Nanobody variants against a FeoA-like protein

The target is the ferrous iron transporter FeoA-like domain-containing protein: MKKGIKKLSSLATGKSAVIIEFEKDDLHIKLMEMGCVPGETVKIEKIAPLGDPISIMVAGYNLSLRKTEADHIWVEEI

The starting binder is a nanobody, numbered sequentially along its chain: EVQLVESGGGLVQAGGSLRLFCAASGFTLSDYNVAWLRQAPGKRREWVAMIFTGGGTHYADSVKDRFTISRDNAKNTVSLQMNSLKPEDTAIYFCAAFPAYEDISEENAAHWGQGTQVTVSS

Predicted complex (target, then binder):
Amino acid sequence: MKKGIKKLSSLATGKSAVIIEFEKDDLHIKLMEMGCVPGETVKIEKIAPLGDPISIMVAGYNLSLRKTEADHIWVEEI
Amino acid sequence: EVQLVESGGGLVQAGGSLRLFCAASGFTLSDYNVAWLRQAPGKRREWVAMIFTGGGTHYADSVKDRFTISRDNAKNTVSLQMNSLKPEDTAIYFCAAFPAYEDISEENAAHWGQGTQVTVSS
């Protein structure tokens, strides 16, 4: 835990992190079904100019998130 | 007045247990992410355990499966149950509260406790 814990929405393009926790939110169940689960490594592939959407690589595929979804995902940067 | 106060530290033999408490006054601790950090003499402060506002937890590898962080919203406290203590767990233990909307980093802490000493003898 050298860098602390940050929200996925705070992670810069090209950085990787391990998913730690989802805030309590009905939407996180859908993300978990898509493979976005604690312990998985995510990489920020692209952040659109307005900060939304955010494209990530997770579990071997690309996933596009709203910033408001990424705001509810805690990660530990690698 | 706004305050975070640690308690429960002391001297314990290796293999023993201690429970630390982090009590808030003047603000509602359940609105904050809370972490325990520790600093051994001559070493950098290190993260030990975290509990999120939603109840999820995260632990340093060195304490995983031995320490348990928990929250008691009715008492406005967070606690750290420390089992199977080792001499390398000797440190001053601090609790810190982080606003839910901020990254959890030392510079973003809204409140710090003063620390409580834990000493594990062999």
């Amino acid at each position: 835990m050298k860098k602390g814990i940050k929200k996925l929405s705070s992670l810069a393009t090209g950085k990787s992190a391990v998913i730690i926790e989802f805030e309590k939110d009905d939407l996180h169940i859908k993300l978990m079904e898509m493979g976005c689960v604690p312990g998985e490594t995510v990489k920020i592939e692209k952040i659109a100019p307005l900060g939304d959407p955010i494209s990530i690589m997770v579990a071997g595929y690309n996933l596009s998130l709203r910033k408001t979804e990424a705001d509810h995902i805690w990660v530990e940067e690698i | 007045e706004v305050q975070l106060v640690e308690s429960g530290g002391g001297l314990v033999q290796a293999g023993g247990s201690l429970r630390l408490f982090c009590a808030a006054s003047g603000f509602t601790l359940s609105d904050y992410n809370v972490a325990w950090l520790r600093q051994a003499p001559g070493k950098r402060r290190e993260w030990v355990a975290m509990i999120f506002t939603g109840g999820g937890t995260h632990y340093a590898d060195s304490v995983k499966d031995r320490f348990t962080i928990s929250r008691d919203n009715a008492k406005n406290t967070v606690s750290l149950q420390m089992n199977s203590l080792k001499p390398e767990d000797t440190a001053i233990y601090f609790c810190a509260a982080f606003p839910a909307y901020e990254d959890i980093s030392e510079e973003n802490a809204a409140h710090w406790g003063q620390g409580t000493q834990v000493t594990v003898s062999s």

All structures and binding changes here are computed predictions, not laboratory measurements.

The first design makes the swap H58G in the binder's CDR2. His58 rests against the target's Met1, Ile5 and Ile20 and hydrogen-bonds to its Glu76. Is predicted binding worse or better with H58G?

Result: Far worse, so the starting design remains the incumbent. The variant cannot be placed reliably on the target. Glycine has no side chain, so it probably gives up both the packing and the hydrogen bond.

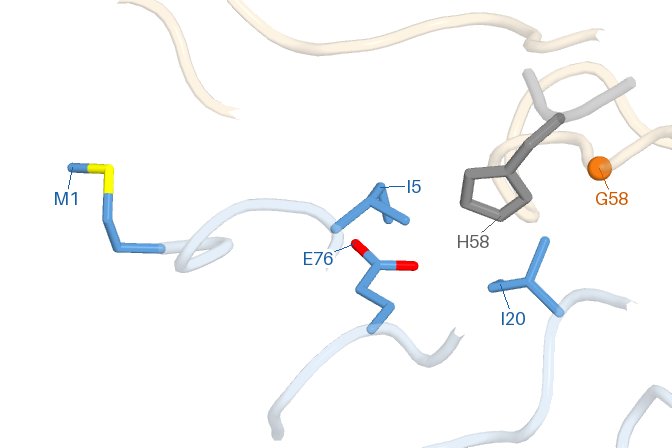
H58G, with the old side chain in gray, the new residue in orange, and the target's Met1, Ile5, Ile20 and Glu76 in blue. In every panel, a dashed line is a polar contact in that particular model; a bond that most other predictions lack is treated as absent in the text.

Design 2 makes D103R in CDR3. The binder's Asp103 lies against the target's Lys6 and hydrogen-bonds to its Ser10 and the backbone of its Lys7. Does D103R reduce predicted binding?

Result: Yes, sharply, and no dependable pose emerges. Arginine likely fails to replace aspartate as a hydrogen-bond acceptor, and it brings positive charge toward the target's lysines.

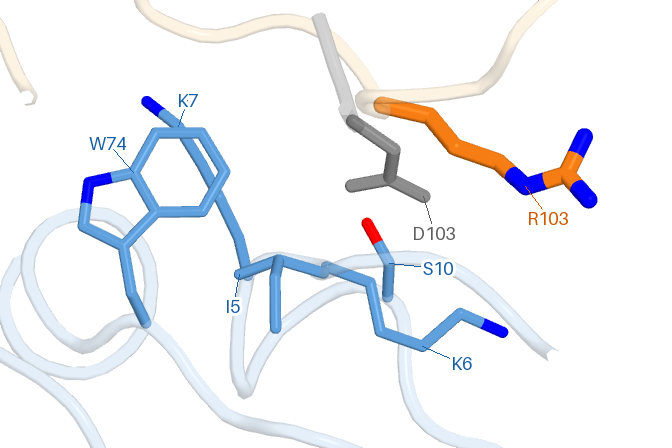
D103R laid onto the incumbent's pose, near target residues Lys6, Lys7 and Ser10.

Design 3 makes D103W, replacing the same aspartate beside the target's Lys6, Lys7 and Ser10. Is D103W expected to improve binding, or is it a liability?

Result: It's a severe liability, again leaving the modelled pose uncertain. Tryptophan is uncharged, so repulsion cannot account for both swaps. The likelier common cause is the loss of a small acceptor that fits this site.

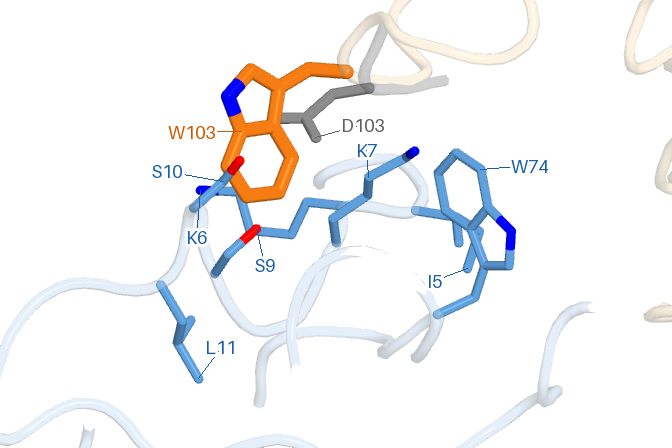
D103W laid onto the incumbent's pose, with target residues including Lys6, Lys7, Ser10 and Trp74.

Design 4 pairs M50I and F52V in CDR2. The binder's Met50 touches the target's Met1 and Ile5, while its Phe52 covers the target's Ile5, Ile20, Glu21 and Trp74. Is predicted binding lower or higher after these swaps?

Result: Neither; it is essentially the same, and the incumbent stays. Ile50 keeps methionine's partners, whereas Val52 reaches only Trp74. Either the lost contacts matter little or one swap offsets the other.

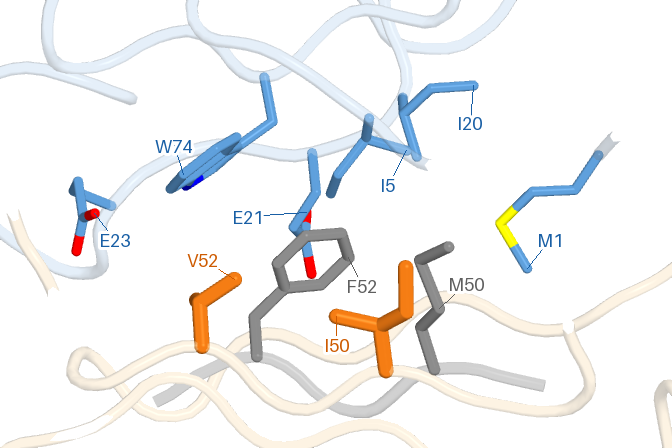
M50I and F52V, with target residues including Met1, Ile5, Ile20, Glu21 and Trp74.

Design 5 combines G54S in CDR2 with A100P in CDR3. The binder's Gly54 has no lasting contact with the target, and the backbone of its Ala100 hydrogen-bonds to the target's Lys7. Is modelled binding worse or better with this pair?

Result: Better, and both swaps pass into the new incumbent. Ser54 adds a hydrogen bond to the target's Glu21, and Pro100 keeps the backbone bond to Lys7. The added bond may help, and proline may stiffen the loop, but neither swap can be credited alone.

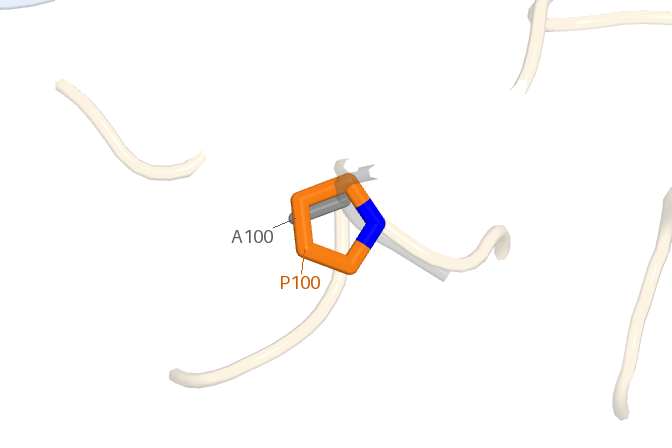
A100P, with no target residue near enough to be drawn.

Design 6 makes S105I in CDR3, where the binder's Ser105 has no consistent partner on the target. Does S105I reduce predicted binding?

Result: No, it increases it, and this design becomes the incumbent. Ile105 settles against the target's Lys6. Lysine has a long hydrocarbon stem below its charged tip, which probably gives isoleucine a useful nonpolar surface to cover.

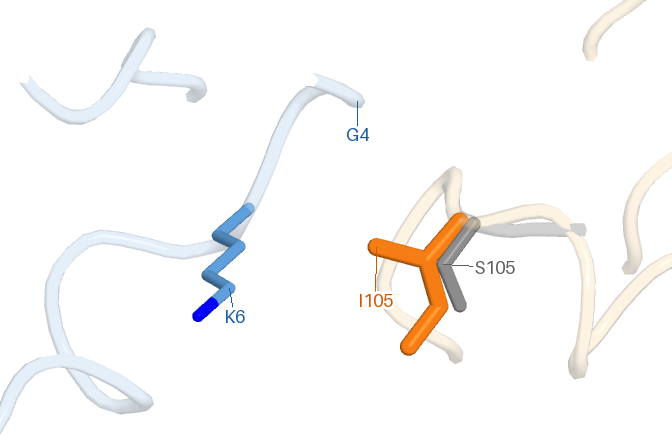
S105I beside the target's Gly4 and Lys6.

Design 7 makes H58I in CDR2. In the incumbent, His58 contacts the target's Ile5 and Ile20 and hydrogen-bonds to its Glu76. Does H58I improve predicted binding, or is it a liability?

Result: It's a liability and is not kept. Ile58 touches the target's Met1 and Ile20, but lacks the Ile5 contact and the bond to Glu76. Nonpolar bulk alone seems unable to replace a ring that both packs and hydrogen-bonds.

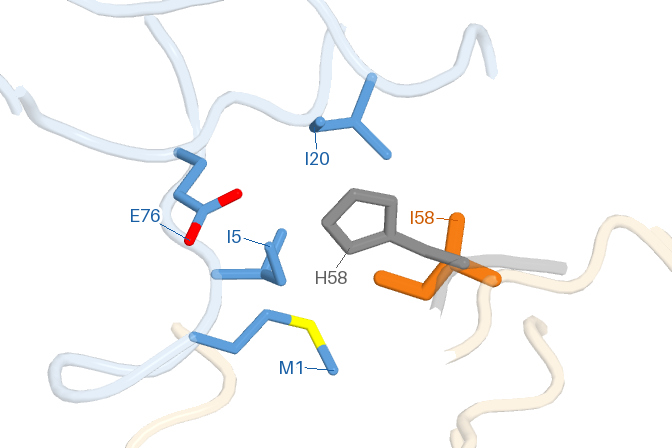
H58I among the target's Met1, Ile5, Ile20 and Glu76.

Design 8 makes F52L in CDR2. The ring of the binder's Phe52 lies against the target's Ile5, Ile20, Glu21 and Trp74. Is computed binding lower or higher after F52L?

Result: Neither; it is about the same, and Phe52 stays. Leu52 loses Ile20 but retains the other partners, while the binder's His58 loses touch with Ile5. A fairly large hydrophobic side chain appears sufficient here, even without an aromatic ring.

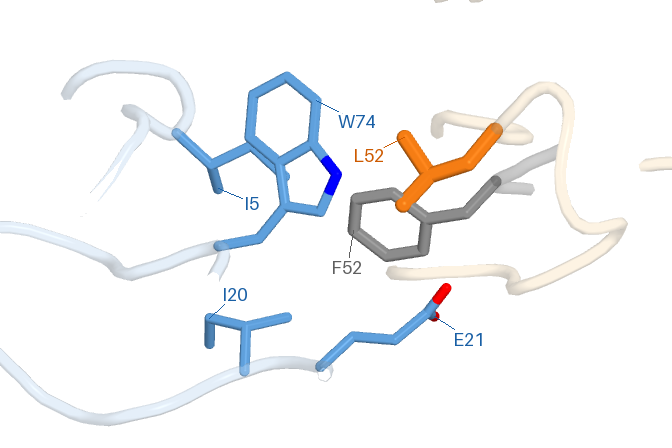
F52L with the target's Ile5, Ile20, Glu21 and Trp74.

Design 9 makes S54N in CDR2, where the binder's Ser54 hydrogen-bonds to the target's Glu21. Is predicted binding worse or better with S54N?

Result: Neither; it is effectively unchanged, so the incumbent stands. Asn54 keeps the Glu21 bond and adds one to the backbone of the target's Phe22. An extra hydrogen bond need not bring a gain, perhaps because polar groups must give up water to form it.

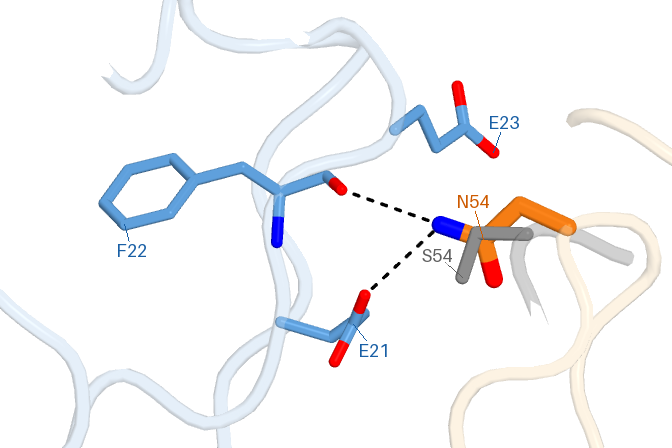
S54N next to the target's Glu21, Phe22 and Glu23.

Design 10 makes S54T, again replacing the serine that bonds to the target's Glu21. Does S54T reduce modelled binding?

Result: No, predicted binding holds, though the incumbent keeps serine. Thr54 preserves the hydrogen bond and also leans on the target's Glu23. Serine, asparagine and threonine all reach Glu21, which may be why they fare alike.

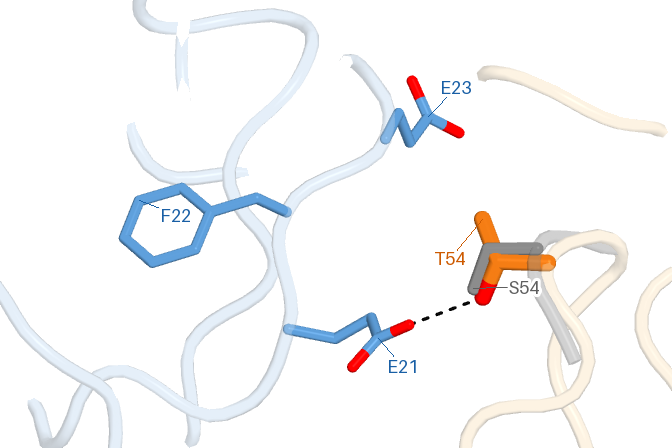
S54T with target residues Glu21, Phe22 and Glu23.

Design 11 joins N33W in CDR1 with P100L in CDR3. In this incumbent's model, Asn33 only grazes the target's Trp74, and Pro100 brushes the target's Lys7, Glu23 and Trp74. Does the pair improve predicted binding, or is it a liability?

Result: It's a major liability, and both swaps are dropped. There is no trustworthy pose from which to read new contacts. Larger side chains may crowd the edge of the interface or reshape the loops, but either swap could be responsible.

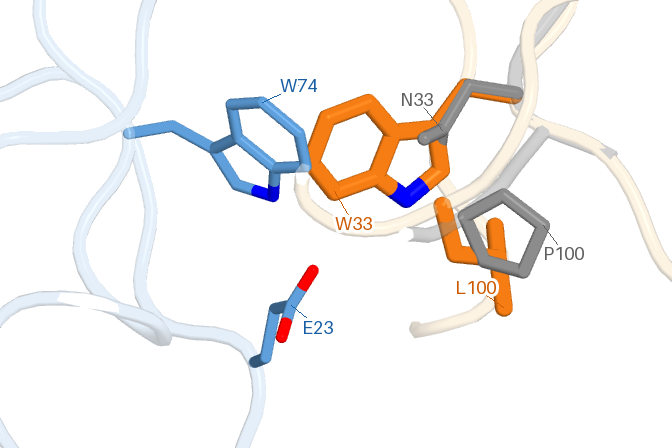
N33W and P100L laid onto the incumbent's pose, near the target's Glu23 and Trp74.

Design 12 makes M50I by itself. In the incumbent's CDR2, Met50 rests on the target's Ile5. Is predicted binding lower or higher after M50I?

Result: Higher, making this the new incumbent. Ile50 contacts the target's Met1 as well as Ile5, and its branched, less flexible side chain may fit this nonpolar patch more snugly. F52V may therefore have masked a benefit in design 4, although the surrounding sequence differs too.

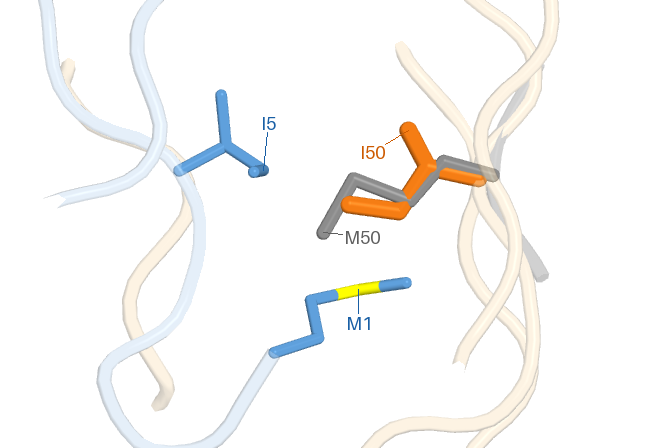
M50I beside the target's Met1 and Ile5.

Design 13 makes H58I with Ile50 now in place. Here the binder's His58 touches the target's Met1, Ile5 and Ile20 and bonds to its Glu76. Is computed binding worse or better with H58I in this setting?

Result: Worse, so histidine stays. Ile58 again meets Met1 and Ile20 while giving up Ile5 and Glu76. The same loss in both backgrounds supports the inference that histidine's flat shape and polar nitrogens suit this site.

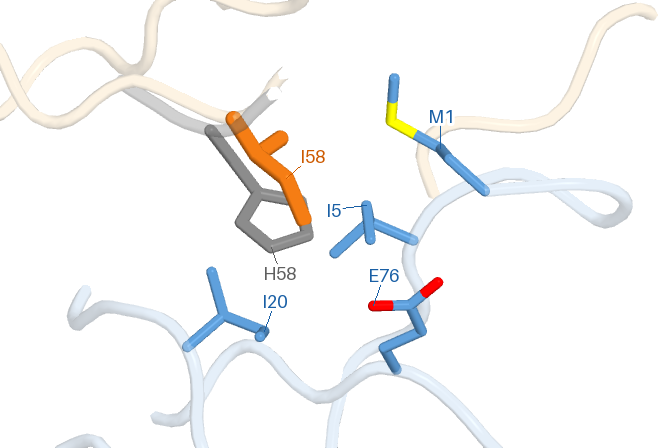
H58I with target residues Met1, Ile5, Ile20 and Glu76.

Design 14 makes P100H in CDR3. The backbone of the binder's Pro100 hydrogen-bonds to the target's Lys7. Does P100H reduce predicted binding?

Result: No, it holds about level, and the incumbent is retained. His100 makes only glancing contact with the target's Lys7, Glu23 and Trp74. Neither the proline ring nor a steady backbone bond seems essential, which hints that G54S may have mattered more in design 5.

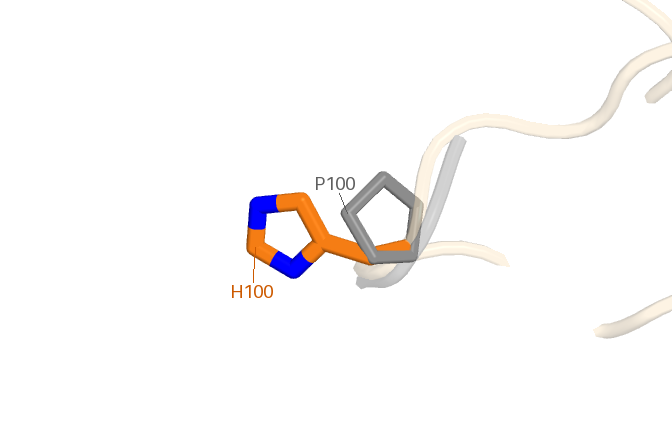
P100H, with no target residue close enough to appear.

Design 15 makes Y101L in CDR3, where the binder's Tyr101 just skims the target's Lys7. Does Y101L improve modelled binding, or is it a liability?

Result: Neither; it's neutral and is not carried forward. Leu101 touches Lys7 just as lightly, and the binder's Pro100 loses its backbone bond to that residue. Position 101 probably contributes little directly, and the backbone bond again looks dispensable.

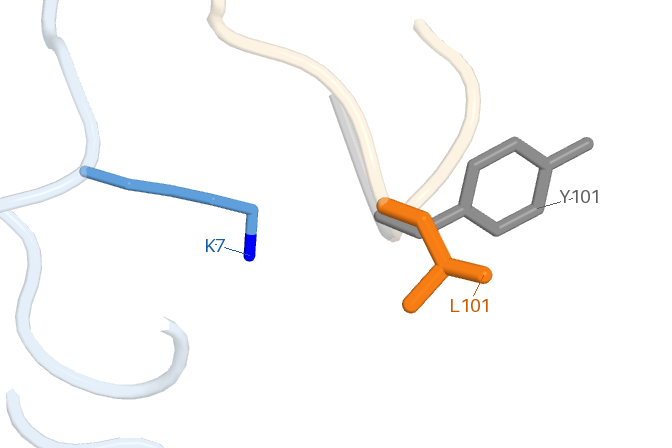
Y101L near the target's Lys7.

Design 16 combines P100V and D103M in CDR3. The binder's Pro100 bonds through its backbone to the target's Lys7, while its Asp103 contacts the target's Lys6 and bonds to Ser10 and the Lys7 backbone. Is predicted binding lower or higher after these swaps?

Result: Much lower, and neither is kept. Met103 still lies against Lys6 but makes none of aspartate's hydrogen bonds. Val100 hardly reaches the target, and the binder's Phe52 loses the target's Ile5. Earlier single swaps make the loss of Asp103 the likelier cause, though valine may contribute.

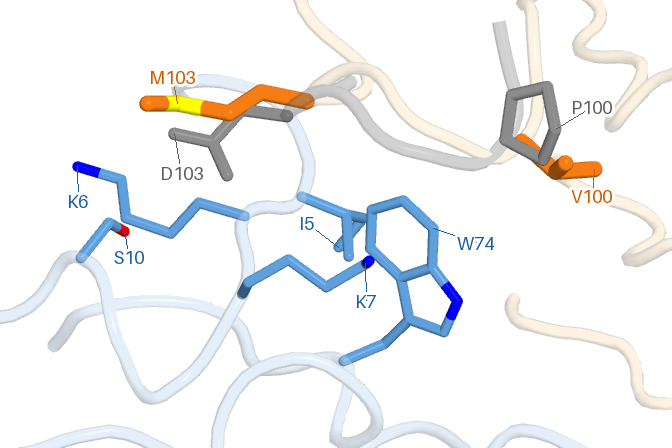
P100V and D103M with the target's Ile5, Lys6, Lys7, Ser10 and Trp74.

Design 17 pairs H58Y in CDR2 with D103E in CDR3. The binder's His58 engages the target's Met1, Ile5, Ile20 and Glu76, and its Asp103 engages the target's Lys6, Lys7 and Ser10. Is predicted binding worse or better with this pair?

Result: Far worse, leaving the incumbent in place. Tyr58 keeps the Glu76 bond but loses Met1. Glu103 forms a salt bridge with Lys6 but no longer bonds to Lys7 or Ser10. Elsewhere, the binder's Trp47, Ile50 and Pro100 lose their respective links to the target's Gly4, Ile5 and Lys7, while its Ser54 gains contact with the target's Glu23. The swaps cannot be separated, but glutamate may be too long for aspartate's bonding geometry despite having the same charge.

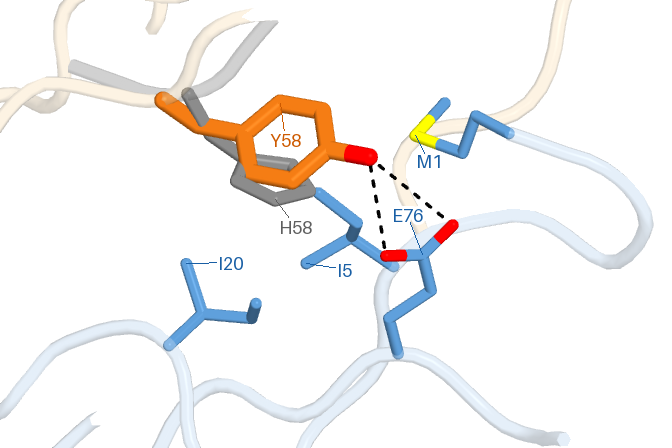
H58Y among the target's Met1, Ile5, Ile20 and Glu76.

Design 18 makes F52Y in CDR2 and P100G in CDR3. The binder's Phe52 covers the target's Ile5, Ile20, Glu21 and Trp74, and its Pro100 has a backbone bond to the target's Lys7. Do these swaps reduce computed binding?

Result: Yes, they reduce it, and both are set aside. Tyr52 loses Ile20, and Gly100 only brushes the target. Similar losses are tolerated with F52L and P100H, so the contacts do not explain the drop. A hydroxyl in a largely nonpolar patch, or a loop loosened by glycine, could be the cause.

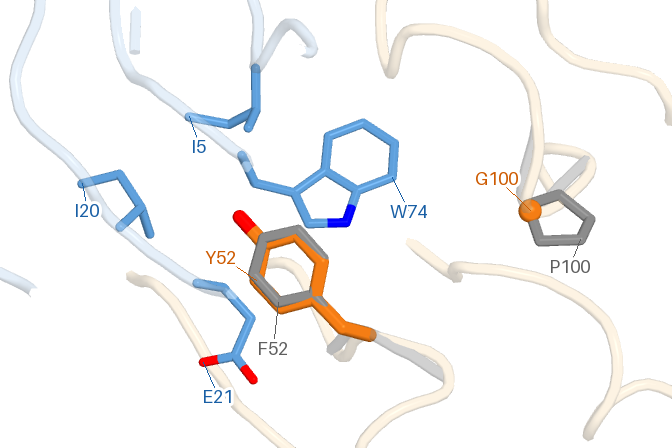
F52Y and P100G with the target's Ile5, Ile20, Glu21 and Trp74.

Design 19 pairs F52Y with I105M in CDR3. The binder's Phe52 sits against the target's Ile5, Ile20, Glu21 and Trp74, and its Ile105 against the target's Lys6. Does the pair improve predicted binding, or is it a liability?

Result: It's a liability, and the incumbent stands. Tyr52 loses Ile5 and Ile20, while Met105 spreads across the target's Lys3, Gly4 and Lys6. Both designs containing Tyr52 fall behind, which casts suspicion on its hydroxyl, although neither isolates it.

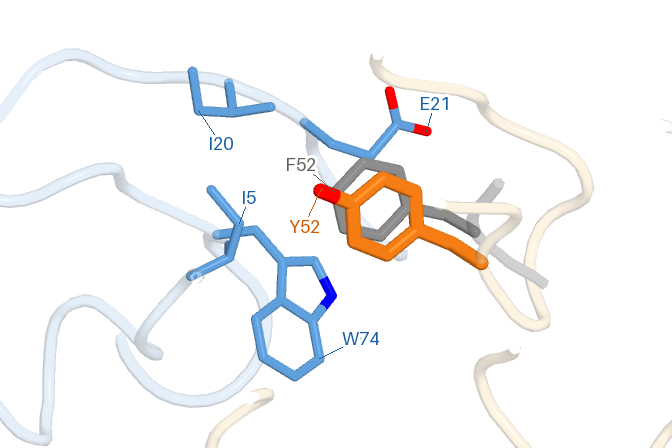
F52Y beside target residues Ile5, Ile20, Glu21 and Trp74.

The best overall is design 12, which carries M50I, G54S, A100P and S105I. Its predicted binding is far better than that of the start, and its interface is modelled with moderate confidence.

Its sequence is: EVQLVESGGGLVQAGGSLRLFCAASGFTLSDYNVAWLRQAPGKRREWVAIIFTSGGTHYADSVKDRFTISRDNAKNTVSLQMNSLKPEDTAIYFCAAFPPYEDIIEENAAHWGQGTQVTVSS

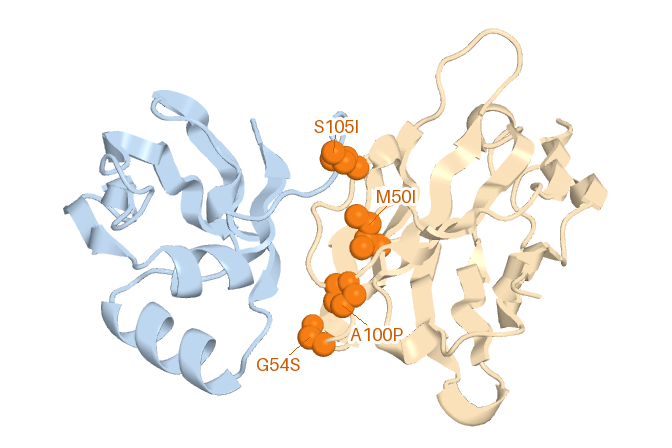
The whole final complex, with the target in pale blue, the binder in pale orange and the side chains that differ from the start as orange spheres.

The predictions favor a binder that holds both the target's N-terminal loop and the strand surface formed by its Ile20, Glu21, Trp74 and Glu76. The clearest preferences are for the binder's Asp103, a short acceptor for the target's Ser10 and Lys7 backbone, and its His58, which combines nonpolar packing with a hydrogen bond to the target's Glu76.

Around these, the predictions favor isoleucine at binder position 50 against the target's Met1 and Ile5, isoleucine at 105 against its Lys6, and phenylalanine or leucine at 52 over its Ile5 and Trp74. At binder position 54, serine, threonine and asparagine serve about equally as partners for the target's Glu21. The binder's framework Trp47 rests on the target's Met1 and Gly4, and its Ile104 contacts the target's Ile5 and Trp74 while pairing backbone to backbone with Ile5, but no swap tests either position.

Binder positions 100 and 101 each tolerate a single swap without predicted gain. The changes to avoid are glycine or isoleucine at 58 and replacement of Asp103, probably even by glutamate. Tyrosine at 52 and added bulk at 33 and 100 together also look unfavorable, though that evidence comes only from paired swaps.